The target is an ImmA/IrrE family metallo-endopeptidase from Alphaproteobacteria. Its site is a largely helical surface with flanking loops, where hydrophobic side chains lie among charged and polar ones.

Target sequence: MTALVYRAPATSWSRIATAAWDLRVGFGLDATPFFPVMPFLEQVLSDKMELVELVVKPDEECGGAEGLTCPAGQMIVLPESTYRNATENVPRARFTVAHELGHLALHSNVQLARANPDAIIKPFENSETQADRYAAELLMPYQHFNPNETVETIAAKFGVSQEAARIRHNEWRKKQGPP

The starting design, a 94-residue minibinder: EKKVLHIDLNGKYESMAEFVREIRSQLEKNPDGEVVEVDIDEEQFRSLMRDLFSDDGDFPPFDFDDDDIERILKAIAIAAAIFAGLLARRRRRR

Modelled complex:
């Protein structure tokens, strides 16, 4: 019996960006800025393809979490409030769903690190930080940025919160270099 | 050099889930294979893809020409490998 071997690669925002864009391209969702993340998870991945188990539970059963991903089960658990808000396109809930999808998607992009009894190789690629990055790349792809993009246009165009848009805008401005 | 993996998808499929499970099954026959050559019933594939998006206004119209089929199949196979790999890990060895 071969032991399960895990390998976590070094942080690579480029690989996360590519993974998110490839998801859009493969499902024909690359031409429109707005990614319908809740219908995609519920209808495409869960209902029709049966690749992900989506479970909706009463908020009180979720321990205060806005969403949970179970790596062992390829399952996403959403509190009823998150599910309802995401279905209604509330920006924070849409980001939460994209974040949970990122947890599942990034396992395929991460080599399983070899288990080492004395050394845990956990580079500072916080899995939550990676999932946040995946969500940002999926919802706010630079491919849909105009040269004069603002926080307000990002928030409206991609259906994300002002906070998420501000973070993305700051990162985009740094990549553009001097004006 | 990676071996070309031939996938035969000319069977009858009652649902996208059944179609995806067959893709997974055939990919598992050669886990080291990287290149995929695919035989497929294009009319059935178009029908499955239209059903996938429900056409209820949540998604843009999904349309594609014959040149797109290989790209779309590769994306589906990648998604199935990504998400199926995590499902396969559910049967963890103990």
């Amino acid at each position: 019996m071969t032991a399960l071997v895990y390998r976590a690669p070094a942080t690579s925002w480029s690989r996360i960006a590519t993974a998110a864009w490839d998801l859009r391209v493969g499902f024909g969702l690359d031409a429109t800025p707005f990614f319908p993340v809740m219908p995609f998870l519920e209808q495409v991945l869960s209902d029709k393809m049966e690749l992900v188990e989506l479970v909706v539970k009463p908020d009180e059963e979720c321990g205060g979490a806005e969403g949970l991903t179970c790596p062992a089960g390829q399952m996403i658990v959403l509190p009823e409030s998150t599910y309802r808000n995401a279905t209604e396109n509330v920006p924070r809930a849409r980001f939460t769903v994209a974040h949970e999808l990122g947890h599942l998607a990034l396992h395929s992009n991460v080599q399983l690190a070899r288990a080492n009894p004395d050394a845990i190789i956990k580079p500072f690629e916080n899995s939550e930080t990676q999932a946040d990055r995946y969500a940002a790349e999926l919802l706010m792809p630079y491919q849909h940025f105009n040269p004069n993009e603002t926080v307000e246009t990002i928030a409206a165009k991609f259906g994300v919160s002002q906070e998420a848009a501000r973070i993305r805008h700051n990162e985009w401005r740094k990549k553009q270099g001097p004006p | 050099e990676k071996k070309v993996l031939h996938i035969d998808l000319n069977g009858k499929y009652e649902s996208m889930a059944e179609f995806v499970r067959e893709i997974r099954s055939q990919l598992e026959k050669n886990p080291d294979g990287e290149v995929v050559e695919v035989d497929i019933d294009e009319e059935q594939f178009r029908s499955l893809m239209r059903d996938l998006f429900s056409d209820d206004g949540d998604f843009p119209p999904f349309d594609f020409d014959d040149d797109d089929i290989e790209r779309i199949l590769k994306a589906i196979a990648i998604a199935a490998a990504i998400f199926a790999g995590l499902l396969a890990r559910r049967r963890r060895r103990r």

Every structure and outcome here is computed, and no binding has been measured. Each candidate is made from the running best and compared with it. Mutations are always in the binder, and target residues are marked as such.

Q: What does I72V+L86V do?

A: Predicted binding stays about the same, so the starting design remains the running best. Both side chains in helix 3 shrink. Position 72 still only grazes target G26, while 86 trades a faint touch on target Q74 for one on N109. Neither seems to have had much contact to lose.

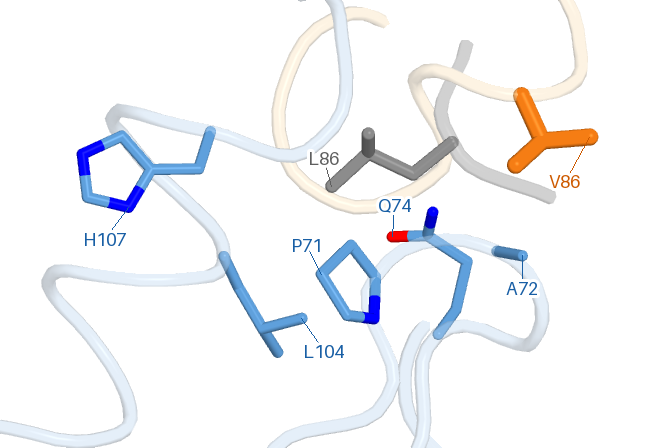
L86V near target A72, Q74 and L104, with the old side chain gray, the new one orange and target residues blue. The close-ups each come from a single predicted structure, whose polar contacts are dashed; some don't hold up in repeat predictions, and the text doesn't count them.

Q: How does V36I+A79V compare?

A: It is predicted to strengthen binding greatly and becomes the running best. In helix 3, A79 lay against target F27, whereas the larger V79 meets target L51. The pose shifts, bringing binder M49 onto target F27. Valine may fill this hydrophobic patch better, but I36, in strand 2 with no steady target contact, could also contribute.

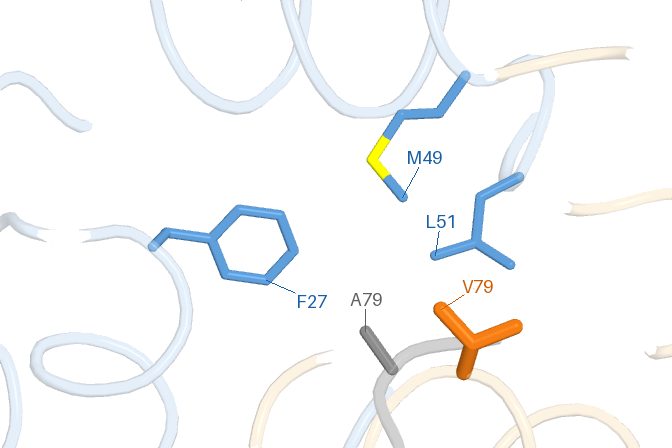
A79V with target F27, M49 and L51.

Q: What happens with R21K+I78L?

A: The pair is predicted to weaken binding and is dropped. R21 in helix 1 formed a salt bridge with target E50, which the shorter lysine fails to keep. I78 in helix 3 rested on target L23 and F27, but leucine holds neither in the shifted pose. Keeping charge or size evidently does not guarantee keeping a contact.

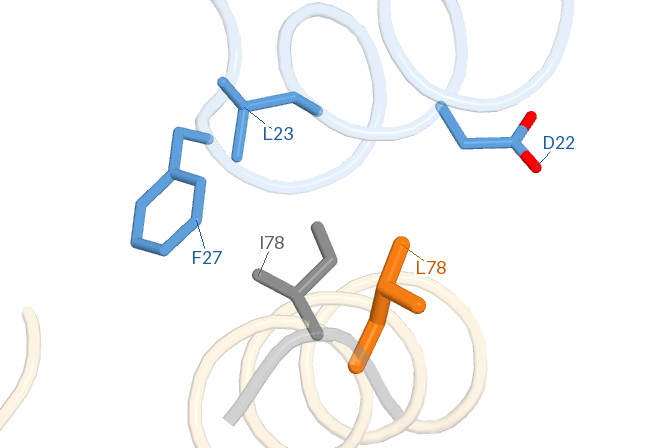
I78L with target D22, L23 and F27.

Q: And A17S+F53L?

A: Weaker binding is predicted, so neither is kept. S17 in helix 1 preserves alanine's backbone hydrogen bond to target K48 and its contacts with target M49 and E50. In helix 2, L53 retains target F27 but loses V44. The missing ring is the likelier cause, though the two are not tested apart.

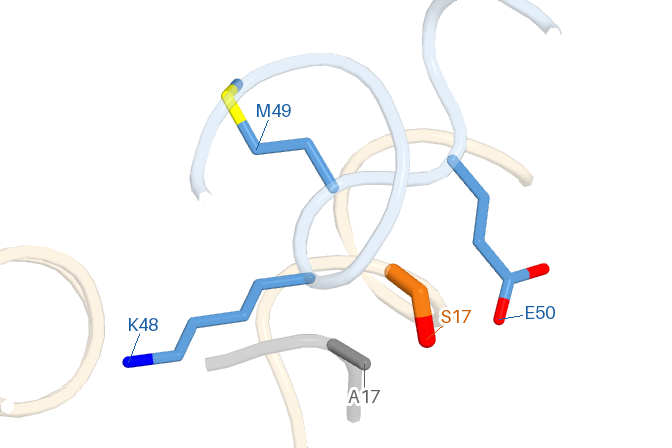
A17S with target K48, M49 and E50.

Q: What comes of V79A+G85F?

A: This candidate is predicted to weaken binding sharply and is discarded. Position 79 returns from target L51 to F27, and binder M49 leaves target F27 as the pose shifts. In helix 3, G85 only brushed target S108, while F85 reaches target Y6 and L112. The loss fits a role for V79, although the new ring may share responsibility.

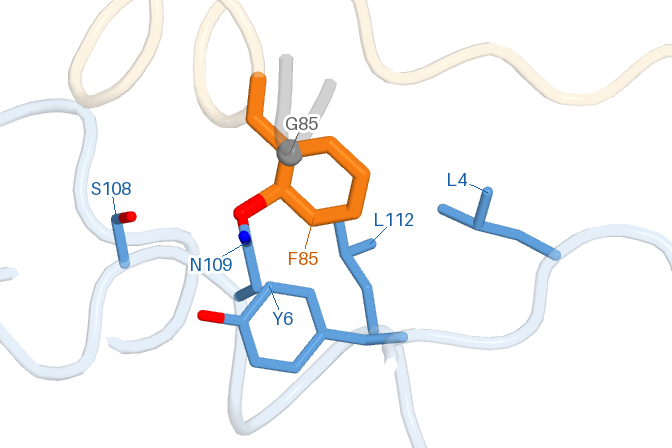
G85F with target Y6, S108 and L112.

Q: Does L52M+L86T change anything?

A: Predicted binding hardly moves, and the running best stands. Methionine, flexible and hydrophobic, keeps the contacts that L52 in helix 2 made with target F27, V44, K48 and M49. T86 gives up target Q74 and just skims S108, again suggesting that position 86 is tolerant.

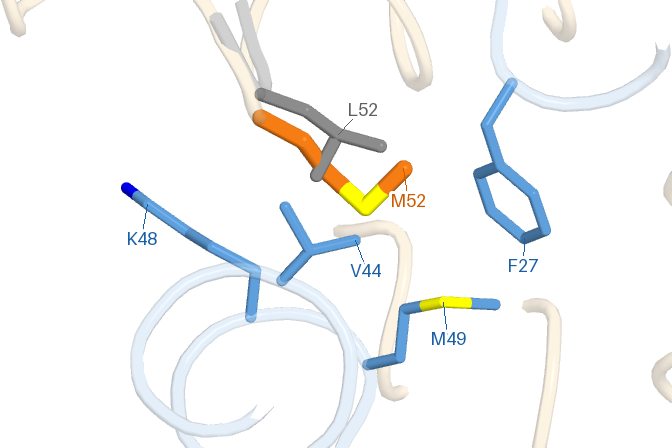
L52M with target F27, V44, K48 and M49.

Q: What about L52F+F62L?

A: It is predicted to weaken binding severely and is not kept. L52 sat among target F27, V44, K48 and M49, and loop residue F62 lay on target F27. The candidate cannot be placed reliably, so its contacts offer no explanation. A rigid ring may crowd position 52, or position 62 may need its aromatic group.

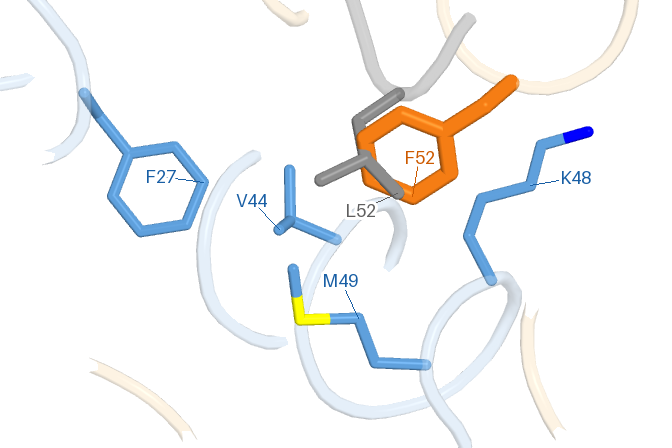
L52F with target F27, V44, K48 and M49.

Q: How does D58V+G85Y fare?

A: No clear change in binding is predicted, and the running best is retained. In the loop, V58 stays against target P39 but cannot make aspartate's hydrogen bond to target Q43. Y85 adds contacts with target H107, S108 and Q111, while binder D55 loses its salt bridge to target K48. Gains and losses may cancel, and a ring at 85 is not always costly.

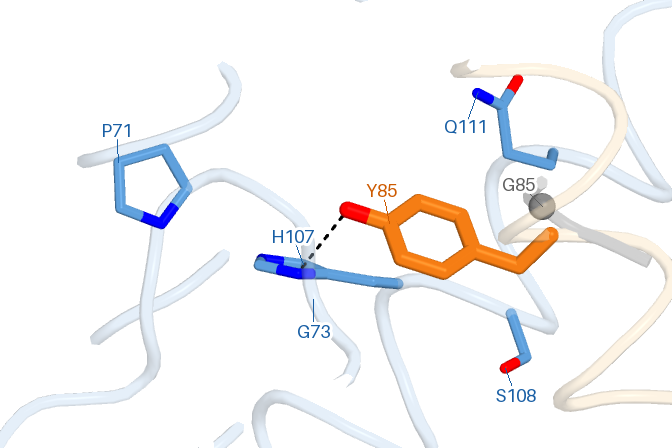
G85Y with target H107, S108 and Q111, the old binder laid onto the new pose.

Q: What is the effect of F83K+G85N?

A: These mutations are predicted to weaken binding and are set aside. F83 in helix 3 covered target L51 and Q74, whereas lysine only grazes target N109. N85 finds no steady partner. The pose shifts, and binder R71 loses its bonds to target V25 and D30. A charged side chain is probably a poor substitute for a ring beside target L51.

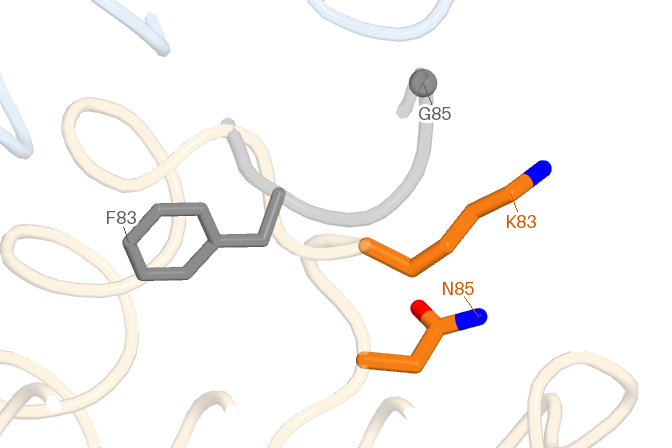
F83K+G85N, with the old binder laid onto the new pose and no target residue close enough to draw.

Q: Where does A75N+R92L lead?

A: Binding is predicted to weaken greatly, so the running best is unchanged. A75 in helix 3 sat against target G26, a contact that asparagine loses as the pose shifts. Binder R71 also loses its hydrogen bond to the target V25 backbone. Position 92 has no steady contact either way, so a plausible reading is that the close approach to glycine needs a small side chain.

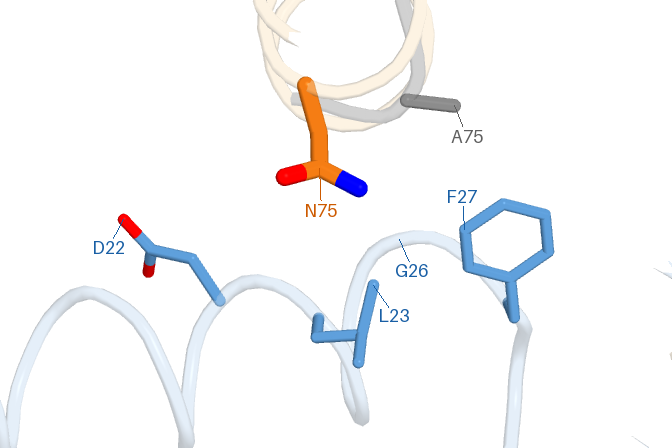
A75N with target D22, L23, G26 and F27.

Q: What does F53Y+D56G bring?

A: It is predicted to weaken binding and is dropped. Y53 keeps target V44 but replaces hydrophobic contact with target F27 by a hydrogen bond to that residue's backbone. In the loop, D56 only brushed target Q43, while G56 bonds to it through the backbone. The pose shifts and binder M49 leaves target F27, so the new bonds may not repay the lost packing.

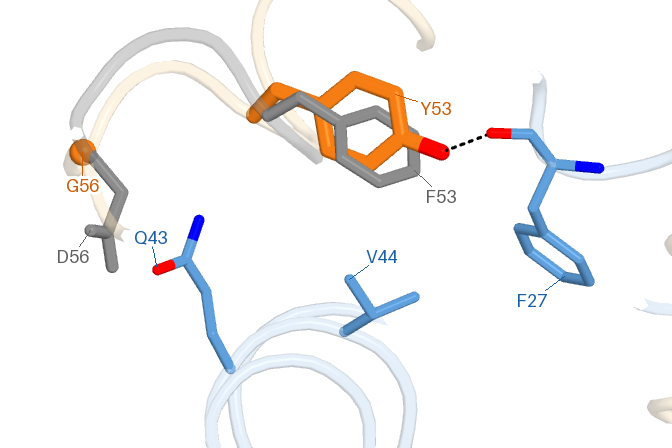
F53Y+D56G with target F27, Q43 and V44.

Q: How about A17H+A81L?

A: Much weaker binding is predicted, and both are discarded. H17 keeps the backbone bond to target K48 and adds a hydrogen bond to the target M49 backbone. However, the pose shifts and binder R21 loses its salt bridge with target E50. Position 81 in helix 3 has no steady contact before or after, so histidine's bulk is the more visible suspect.

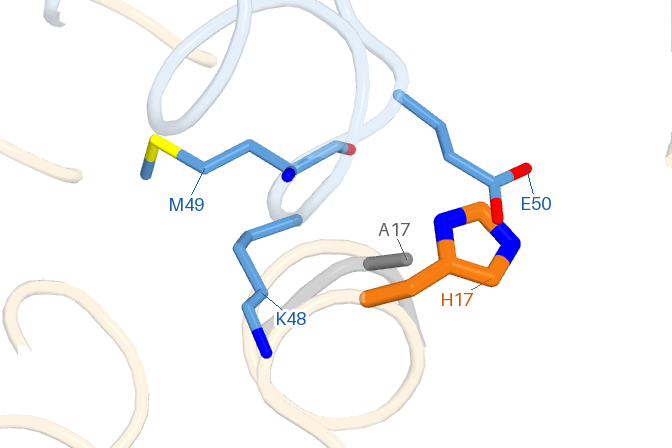
A17H with target K48, M49 and E50.

Q: What follows from I40V+F62Y?

A: The pair is predicted to strengthen binding and becomes the running best. Y62 keeps the ring contact with target F27, adds G28 and hydrogen-bonds to the target G26 backbone. Binder F64 also reaches target G28, though binder L52 leaves target F27 and V44. The hydroxyl plausibly anchors the loop, but V40, in strand 2 without steady target contact, may help indirectly.

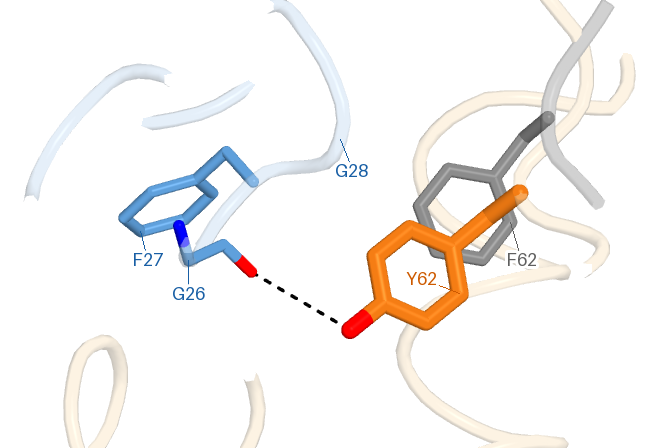
F62Y with target G26, F27 and G28.

Q: What does A81Q+R90A do to it?

A: Predicted binding is essentially level, so neither is carried forward. Q81 gains a hydrogen bond to the target A105 backbone, where alanine had no steady contact, and position 90 has none in either form. Farther along helix 3, L86 leaves target Q74 and R89 leaves target P71, perhaps offsetting the gain.

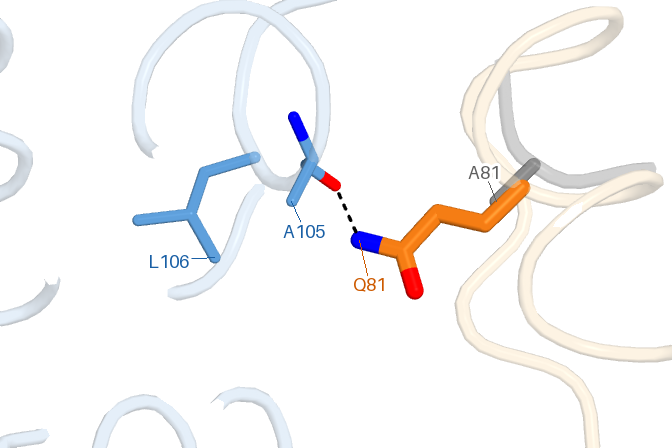
A81Q with target A105 and L106.

Q: And G33P+V38L?

A: This candidate is predicted to weaken binding and is not kept. Neither loop position 33 nor strand position 38 steadily contacts the target before or after, so direct contacts do not explain the result. Elsewhere, binder A17 loses target M49 and binder V79 loses target L51. A stiffer loop or bulkier strand residue may alter how the fold presents its helices.

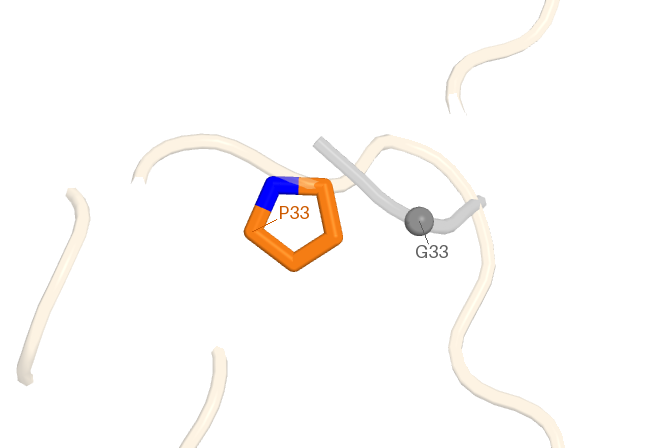
G33P, with no target residue close enough to draw.

The best design overall carries V36I+A79V and I40V+F62Y. It has a confidently modelled interface and is predicted to bind far more strongly than the start.

Final sequence: EKKVLHIDLNGKYESMAEFVREIRSQLEKNPDGEVIEVDVDEEQFRSLMRDLFSDDGDFPPYDFDDDDIERILKAIAIVAAIFAGLLARRRRRR

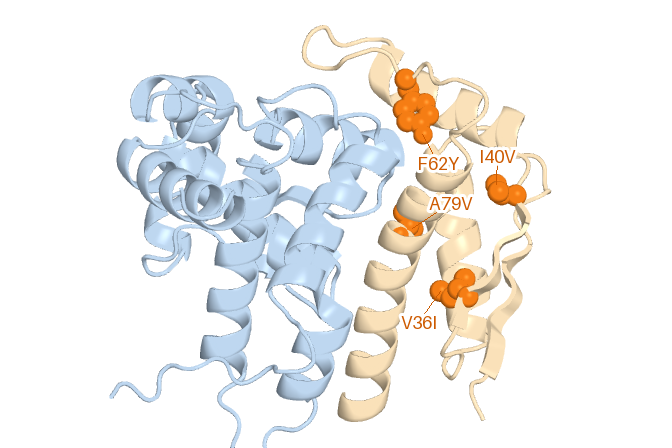
The final complex, with the target pale blue, the binder pale orange and side chains that differ from the start as orange spheres.

Q: What does this target want from a binder?

A: The predictions favor hydrophobic cover over target F27, V44, M49 and L51. On the binder, that means phenylalanine at 53 and 83, isoleucine at 78, valine at 79, and leucine or methionine at 52. Binder F59, never varied, covers target P36, P39, F40 and V44. Tyrosine suits 62, where it combines a ring against target F27 with a backbone hydrogen bond.

Small alanines are favored at binder positions 17 and 75, which sit close to the target. Around the hydrophobic patch, binder R21 pairs with target E50, D55 with target K48, R71 with target D30, and K74 with target D22. Binder position 86 appears forgiving.

The predictions argue against larger or polar residues at binder positions 17 and 75, a charge at 83, replacing F53, and combining a ring at 52 with leucine at 62. Extra hydrogen bonds do not reliably help, and mutations away from the interface can still matter. Because every candidate carries paired mutations, these preferences at single positions remain inferences.